The target is the ribosomal silencing factor RsfS from a Gammaproteobacteria bacterium.

Target sequence: MKVSRLNSKKLAQRIVDTLDDLKGQSIRCINVKKLTEITDYMVITTGRSNTHTKALADAVVNRLKKSGEKIVGIEGRLQSEWILVDAGDIVVHIMVAPVRTLYNLEDLWGFNIVPGKATETRSSS

Starting minibinder: EEEEEEEEELRREIEEEFERELEKNGGEPFAAARDAMAYLIKKRGPEKAEKILIFALLVLREYFRRR

Predicted structure:
Amino acid sequence: MKVSRLNSKKLAQRIVDTLDDLKGQSIRCINVKKLTEITDYMVITTGRSNTHTKALADAVVNRLKKSGEKIVGIEGRLQSEWILVDAGDIVVHIMVAPVRTLYNLEDLWGFNIVPGKATETRSSS
Amino acid sequence: EEEEEEEEELRREIEEEFERELEKNGGEPFAAARDAMAYLIKKRGPEKAEKILIFALLVLREYFRRR
Repeated sequence: MKVSRLNSKKLAQRIVDTLDDLKGQSIRCINVKKLTEITDYMVITTGRSNTHTKALADAVVNRLKKSGEKIVGIEGRLQSEWILVDAGDIVVHIMVAPVRTLYNLEDLWGFNIVPGKATETRSSS
Repeated sequence: EEEEEEEEELRREIEEEFERELEKNGGEPFAAARDAMAYLIKKRGPEKAEKILIFALLVLREYFRRR
């Protein structure tokens, strides 16, 4: 009940761990506090299929609920190609990697990402 | 200072491209964000790709908050 009262960084790490446990691919946890006031952390991962993307999103939702966090919104779950879970201070994006979109996003995903591990940006504060 | 202005200009460009793609595709926000990112990453090059991704995803979140 009181686990997440103080620190969005710890909650973001728990979300990353949840995604890693379910084999989410290319997990990124980005501290966006220096770039925006809207949220603190953005967590991004790739699911292998629509079914896997849905399972990842459901696991994140369960983690948030168990931490006593309120979910502001869940979008895209019906088709499960791209699911957005908005937890306020943390926003989670879970995407299937469709082939044509990957031509451009693979360049992005490959620059500072270690497969299967979360990578923090230089803006760690 | 100069970096912050570049980020604001990039953010505005992403917002504009998202709206263009959204109108073009009949109001599908996920596809609009994906296509806006793809266009701008191709236009601006890979050294800007992380920021384009971050800002496009923030635009997408704000779109859903707005609705």

All structures and changes in binding described here are computed, not measured.

## Design 1

The starting binder is the first template. How does it fare with aspartate in place of Phe30, tryptophan in place of Met37 and tyrosine in place of Ile54?

Result: Binding is predicted to weaken greatly. Phe30 and Met37, on binder helix 2, normally cover target Trp82, while Ile54 on helix 3 meets target Ile30 and Leu35. The variant cannot be placed reliably, so disrupted hydrophobic packing is only an inference.

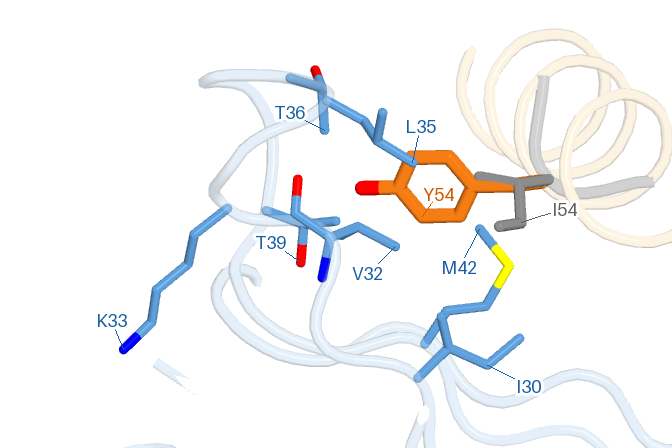
Tyrosine in place of Ile54, overlaid on the template's pose near target Ile30 and Leu35, with the old side chain gray, the new orange and target residues blue. In every panel, a dashed line is a polar contact in that particular model; the text goes by what most predictions agree on, which may be fewer bonds.

## Design 2

What follows from isoleucine in place of Ala49, valine in place of Glu50 and valine in place of Phe64, all on helix 3?

Result: The swaps are computed to be unfavorable. Position 49 still touches target Leu108, but position 50 loses its salt bridge to target Arg28, and position 64 leaves target Leu84. The missing charge pair may contribute.

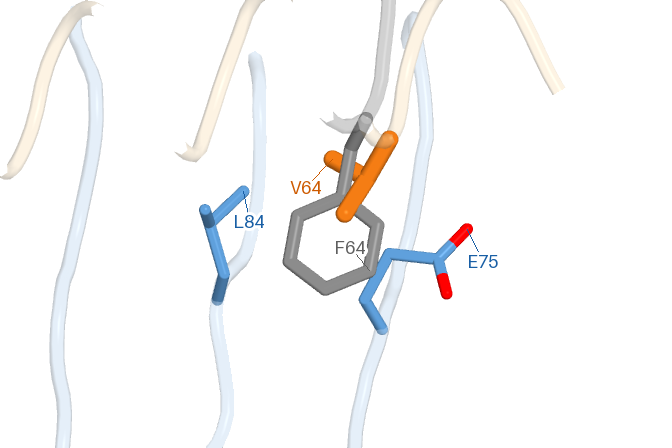
Valine in place of Phe64, beside target Glu75 and Leu84.

## Design 3

What about valine in place of Phe30, leucine in place of Ala49 and tryptophan in place of Arg61?

Result: This set is expected to reduce affinity sharply. In the template, Arg61 on helix 3 pairs with target Asp86 and hydrogen-bonds to nearby loops. Bulky, neutral tryptophan cannot form that salt bridge, though without a dependable model the cause stays uncertain.

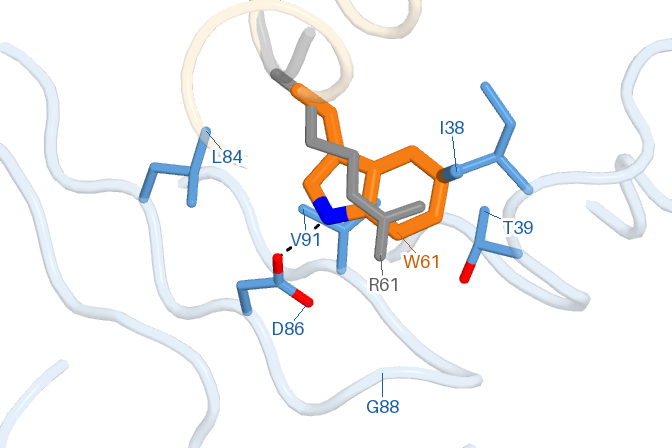
Tryptophan in place of Arg61, near target Ile38 and Asp86.

## Design 4

How does binding respond to aspartate in place of Glu4, aspartate in place of Glu50 and histidine in place of Arg61?

Result: It is predicted to strengthen, and this design becomes the template. His61 trades the salt bridge with target Asp86 for a hydrogen bond and nestles against target Ile38, Thr39 and Val91, a site that may suit a compact polar ring. Asp50 still pairs with target Arg28, and position 4, on helix 1, makes no lasting contact. No swap can be credited alone.

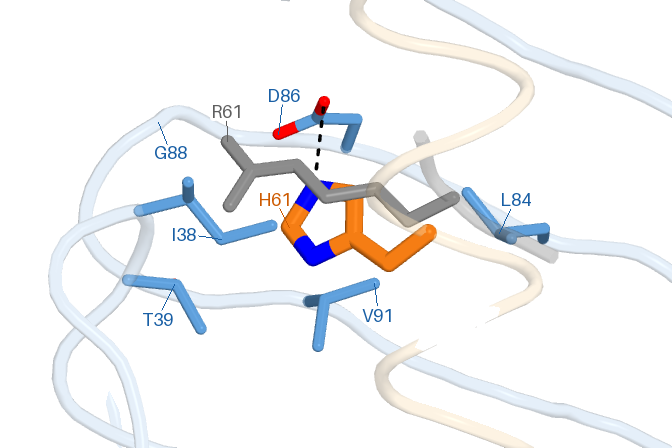
Histidine in place of Arg61, among target Ile38, Thr39, Asp86 and Val91.

## Design 5

What is the effect of valine in place of Ile14, leucine in place of Lys51 and valine in place of Leu58?

Result: The swaps are predicted to be harmless, and the template stays. Positions 14 and 51 do not engage the target. Val58, on helix 3, keeps target Thr36 but gives up Val32, Leu35 and Met42, suggesting that leucine's reach is dispensable.

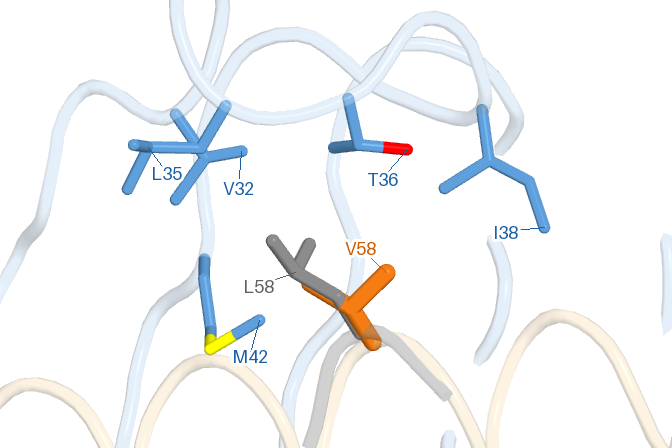
Valine in place of Leu58, near target Leu35, Thr36 and Met42.

## Design 6

What happens with isoleucine in place of Phe30, valine in place of Phe55 and methionine in place of Arg67?

Result: The combination is computed to be highly unfavorable. Phe30 lies across target Glu75, Gly76, Trp82 and Leu84, whereas isoleucine reaches only Trp82, perhaps because this surface suits a flat ring. The binder also loses Phe55's contact with target Leu35 and terminal Arg67's salt bridge to target Glu75.

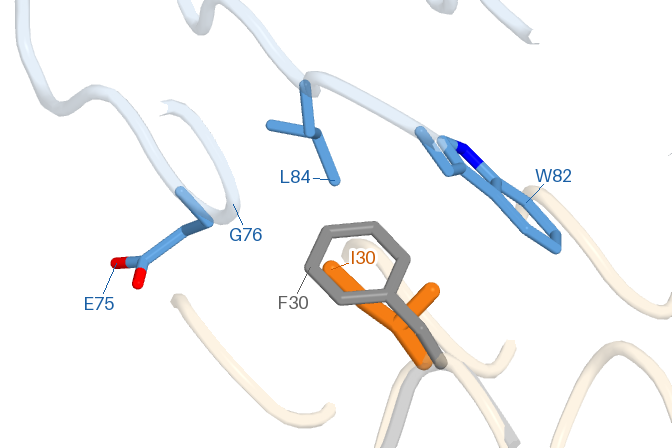
Isoleucine in place of Phe30, by target Glu75, Gly76, Trp82 and Leu84.

## Design 7

How does the binder fare with asparagine in place of Phe30, methionine in place of Leu58 and histidine in place of Glu62?

Result: Much weaker binding is predicted. Small, polar Asn30 retains only target Trp82, Met58 loses target Val32 and Met42, and His62 still meets target Ile38. Reduced coverage at position 30 is again a plausible cause.

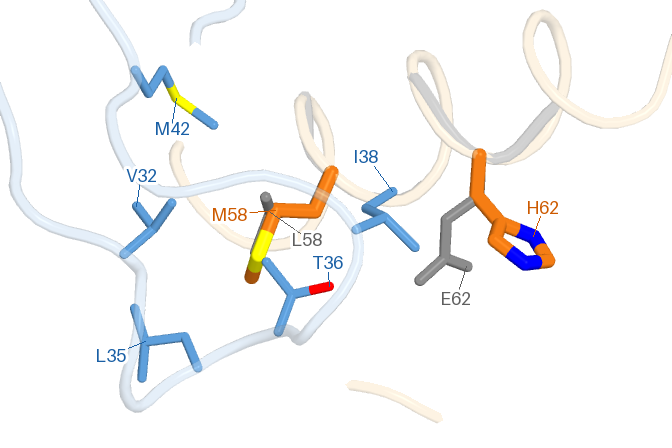
Methionine in place of Leu58 and histidine in place of Glu62, near target Thr36 and Ile38.

## Design 8

What comes of glutamate in place of Asp50, serine in place of His61 and valine in place of Phe64?

Result: The set is computed to be neutral and is not kept. Glu50 preserves the bridge to target Arg28, Ser61 hydrogen-bonds to target His93 instead of Asp86, and Val64 retains target Glu75 and Leu84. Either acid seems acceptable at 50, as do smaller residues at 61 and 64.

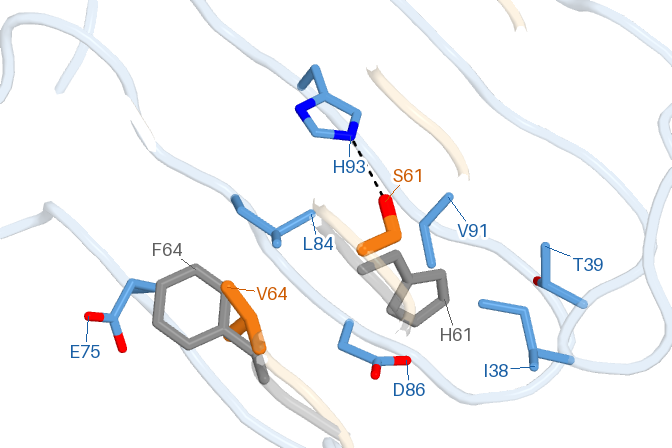
Serine in place of His61 and valine in place of Phe64, near target Leu84, Asp86 and His93.

## Design 9

What does tyrosine do in place of each of Phe30, Phe55 and His61?

Result: The swaps are predicted to be very harmful. Tyr30 hydrogen-bonds to the target backbone at Glu75 and Trp82 but leaves Leu84. Tyr55 keeps target Leu35, and Tyr61 bonds to target Asp86 and Gly88. These contacts do not readily explain the loss; crowding or the cost of burying hydroxyls might.

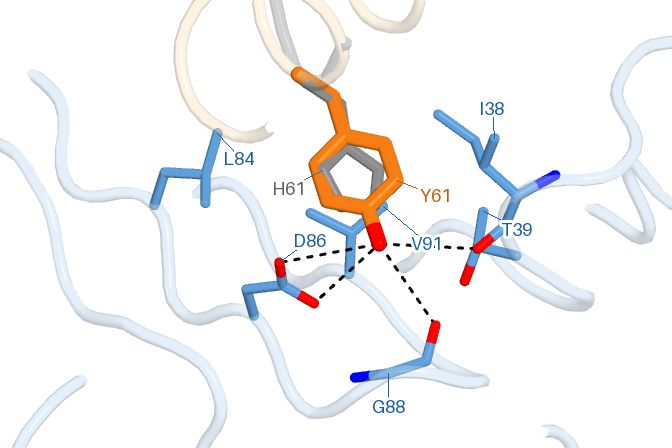
Tyrosine in place of His61, near target Asp86 and Gly88.

## Design 10

What about valine in place of Ala33, leucine in place of Phe64 and proline in place of Arg65?

Result: A large reduction in affinity is expected. Arg65 pairs with target Asp86 and hydrogen-bonds to the backbone of target Ile38 and Gly88. Proline does neither and, lacking an amide hydrogen, may distort helix 3. Val33 keeps target Trp82, while Leu64 loses target Leu84.

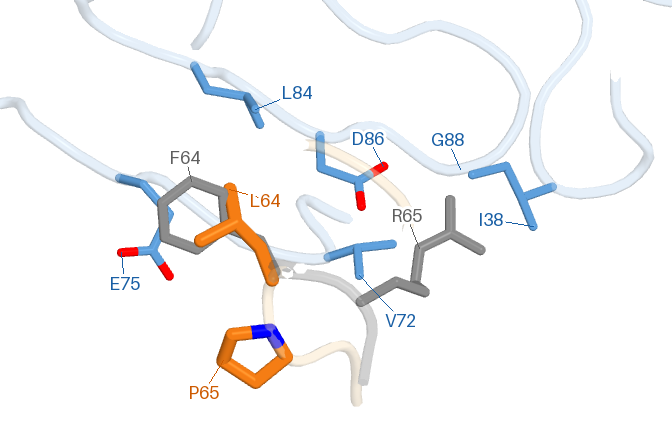
Proline in place of Arg65 and leucine in place of Phe64, near target Glu75 and Asp86.

## Design 11

What follows from asparagine in place of Phe30, methionine in place of Ile54 and lysine in place of Arg65?

Result: Together they are predicted to weaken binding severely. Asn30 merely grazes target Trp82, Met54 shifts from target Ile30 to Leu35 and Met42, and Lys65 keeps only the salt bridge to target Asp86. Losing the Phe30 ring probably contributes.

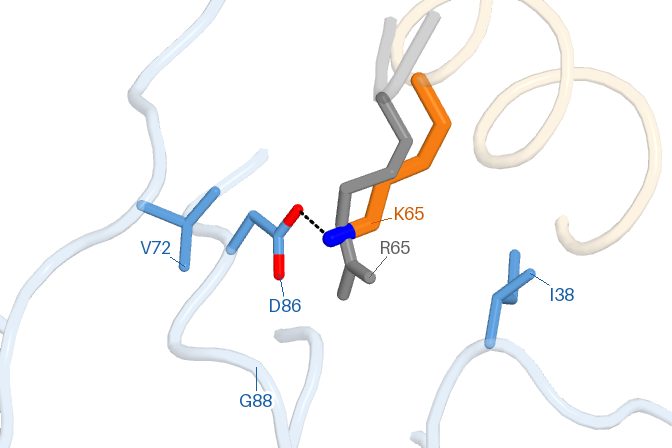
Lysine in place of Arg65, by target Ile38, Asp86 and Gly88.

## Design 12

How does binding respond to lysine in place of Arg34, valine in place of Leu58 and valine in place of Arg65?

Result: Little change is predicted, so the template stands. Position 34 remains peripheral, Val58 holds only target Thr36, and Val65 gives up arginine's polar contacts. Those appear dispensable here, although a new hydrogen bond from binder Glu62 to target Thr36 may compensate.

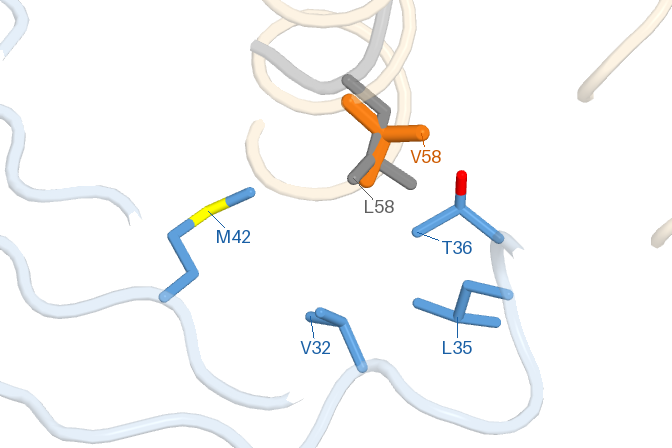
Valine in place of Leu58, near target Val32, Leu35 and Thr36.

## Design 13

What happens with phenylalanine in place of Leu53, valine in place of Leu58 and leucine in place of Phe64?

Result: These helix 3 swaps are expected to enhance affinity, and all enter the template. Leu53 only brushes target Ile44, whereas phenylalanine rests against target Ile44, Met95 and Tyr103. Val58 and Leu64 both shed contacts, so filling this hydrophobic patch is the likeliest explanation, though it is not tested alone.

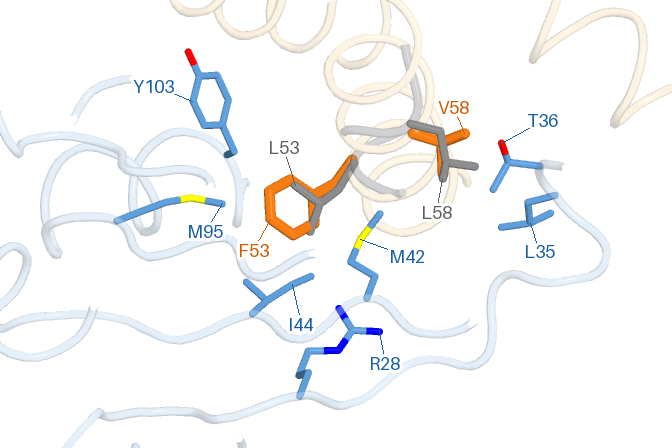
Valine in place of Leu58 and phenylalanine in place of Leu53, with target Thr36, Ile44, Met95 and Tyr103.

## Design 14

What is the effect of tyrosine in place of Phe30, aspartate in place of Phe53 and arginine in place of Leu60?

Result: It is computed to be strongly unfavorable, and no trustworthy complex emerges. In the template, Leu60 on helix 3 lies against target Trp82 and Leu84. Charges there and at position 53 would plausibly be costly to bury.

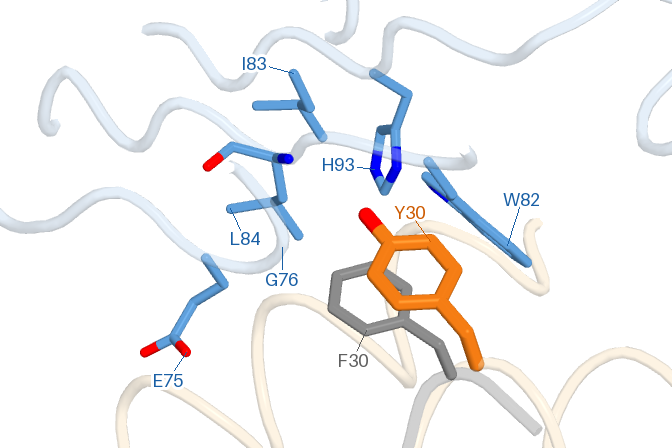
Tyrosine in place of Phe30, overlaid on the template's pose near target Trp82 and Leu84.

## Design 15

What comes of asparagine in place of Asp50, valine in place of Ile54 and alanine in place of Leu64?

Result: The swaps are predicted to be harmful. Uncharged Asn50 loses the bridge to target Arg28, Val54 keeps target Ile30, and Ala64 scarcely reaches target Glu75. Both lost charge and thinner packing could matter.

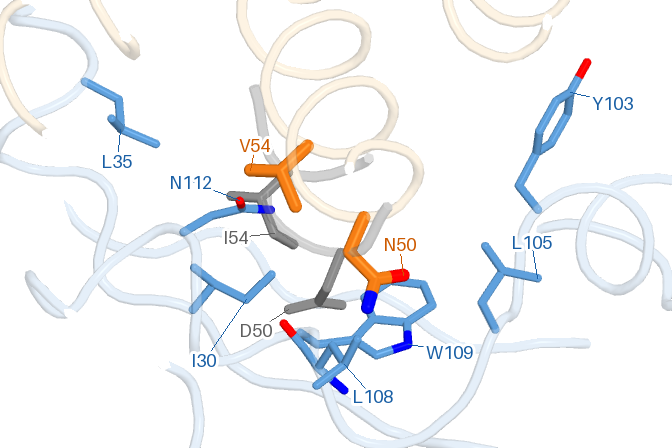
Valine in place of Ile54 and asparagine in place of Asp50, near target Ile30, Leu108 and Trp109.

## Design 16

How does the binder fare with glycine in place of Met37, threonine in place of Ile41 and lysine in place of Arg65?

Result: Its affinity is expected to fall steeply. Met37's packing against target Trp82 and Tyr103 largely disappears, as does Ile41's against target Trp109, and flexible glycine may loosen helix 2. Lys65 keeps the bridge to target Asp86 but not the backbone hydrogen bonds.

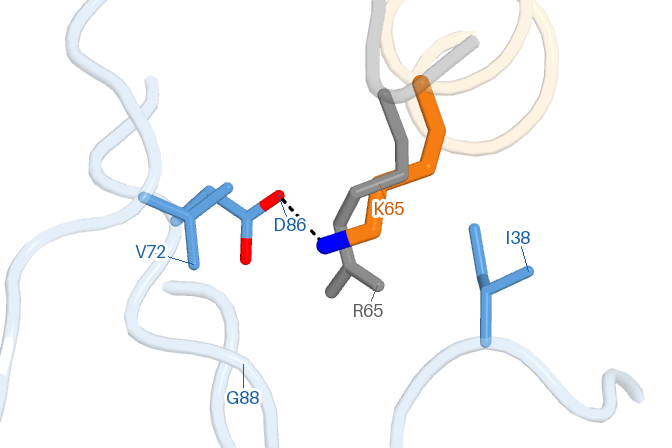
Lysine in place of Arg65, beside target Ile38 and Asp86.

## Design 17

What about alanine in place of Arg11, methionine in place of Leu57 and asparagine in place of Glu62?

Result: Binding is predicted to weaken. Met57 keeps leucine's target partners, Met42, Ile44, Trp82, His93 and Met95. The cost may instead lie in lost hydrogen bonds, from Arg11 on helix 1 to the target's Leu35 backbone and from Glu62 to target Thr36.

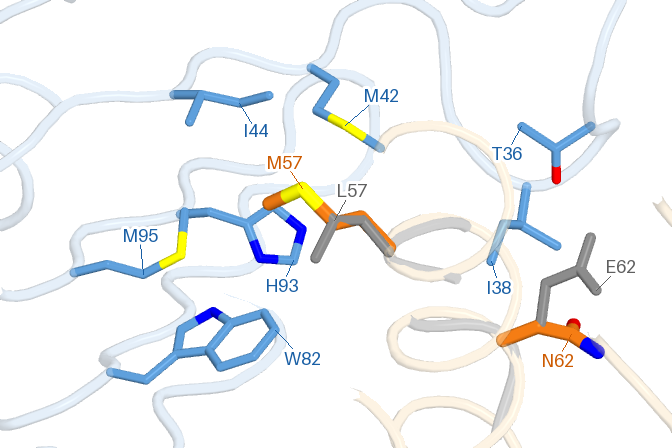
Methionine in place of Leu57 and asparagine in place of Glu62, near target Thr36, Met42 and Trp82.

## What RsfS wants from a binder

Design 13 is the best overall and is predicted to bind far more strongly than the start. It carries Asp4, Asp50 and His61 from Design 4, plus Phe53, Val58 and Leu64.

Final sequence: EEEDEEEEELRREIEEEFERELEKNGGEPFAAARDAMAYLIKKRGPEKADKIFIFALVVLHEYLRRR

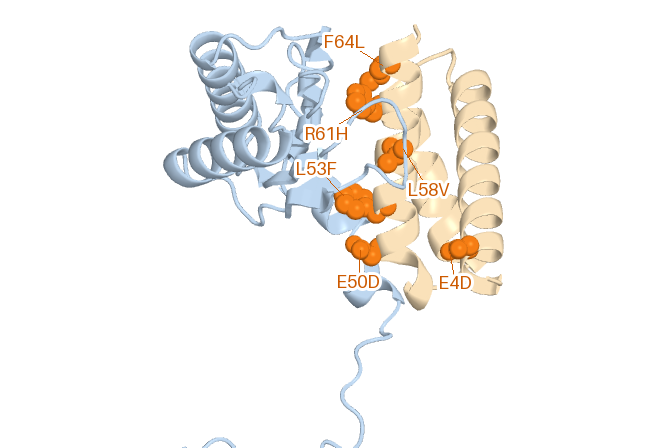
The final complex, with the target pale blue, the binder pale orange and side chains that differ from the start as orange spheres.

The swaps come in groups, so preferences at single positions are inferred. The predictions favor a hydrophobic face on binder helices 2 and 3: Phe30, Met37, Leu57 and Leu60 around target Trp82, Phe53 against target Ile44, Met95 and Tyr103, Ile41 on target Trp109, and Ile54 on target Ile30.

Around that face, they favor an acid at binder position 50 for target Arg28, a compact hydrogen-bonding residue at 61 near target Asp86, and Arg11 and Glu62 bonding to the target's Leu35–Thr36 loop. Binder positions 58 and 64 can accept somewhat smaller hydrophobic side chains.

The predictions argue against replacing the binder's Phe30, even with tyrosine, and against large aromatics at 61, a neutral residue at 50, charges in the hydrophobic face, and proline or glycine at helical contact positions.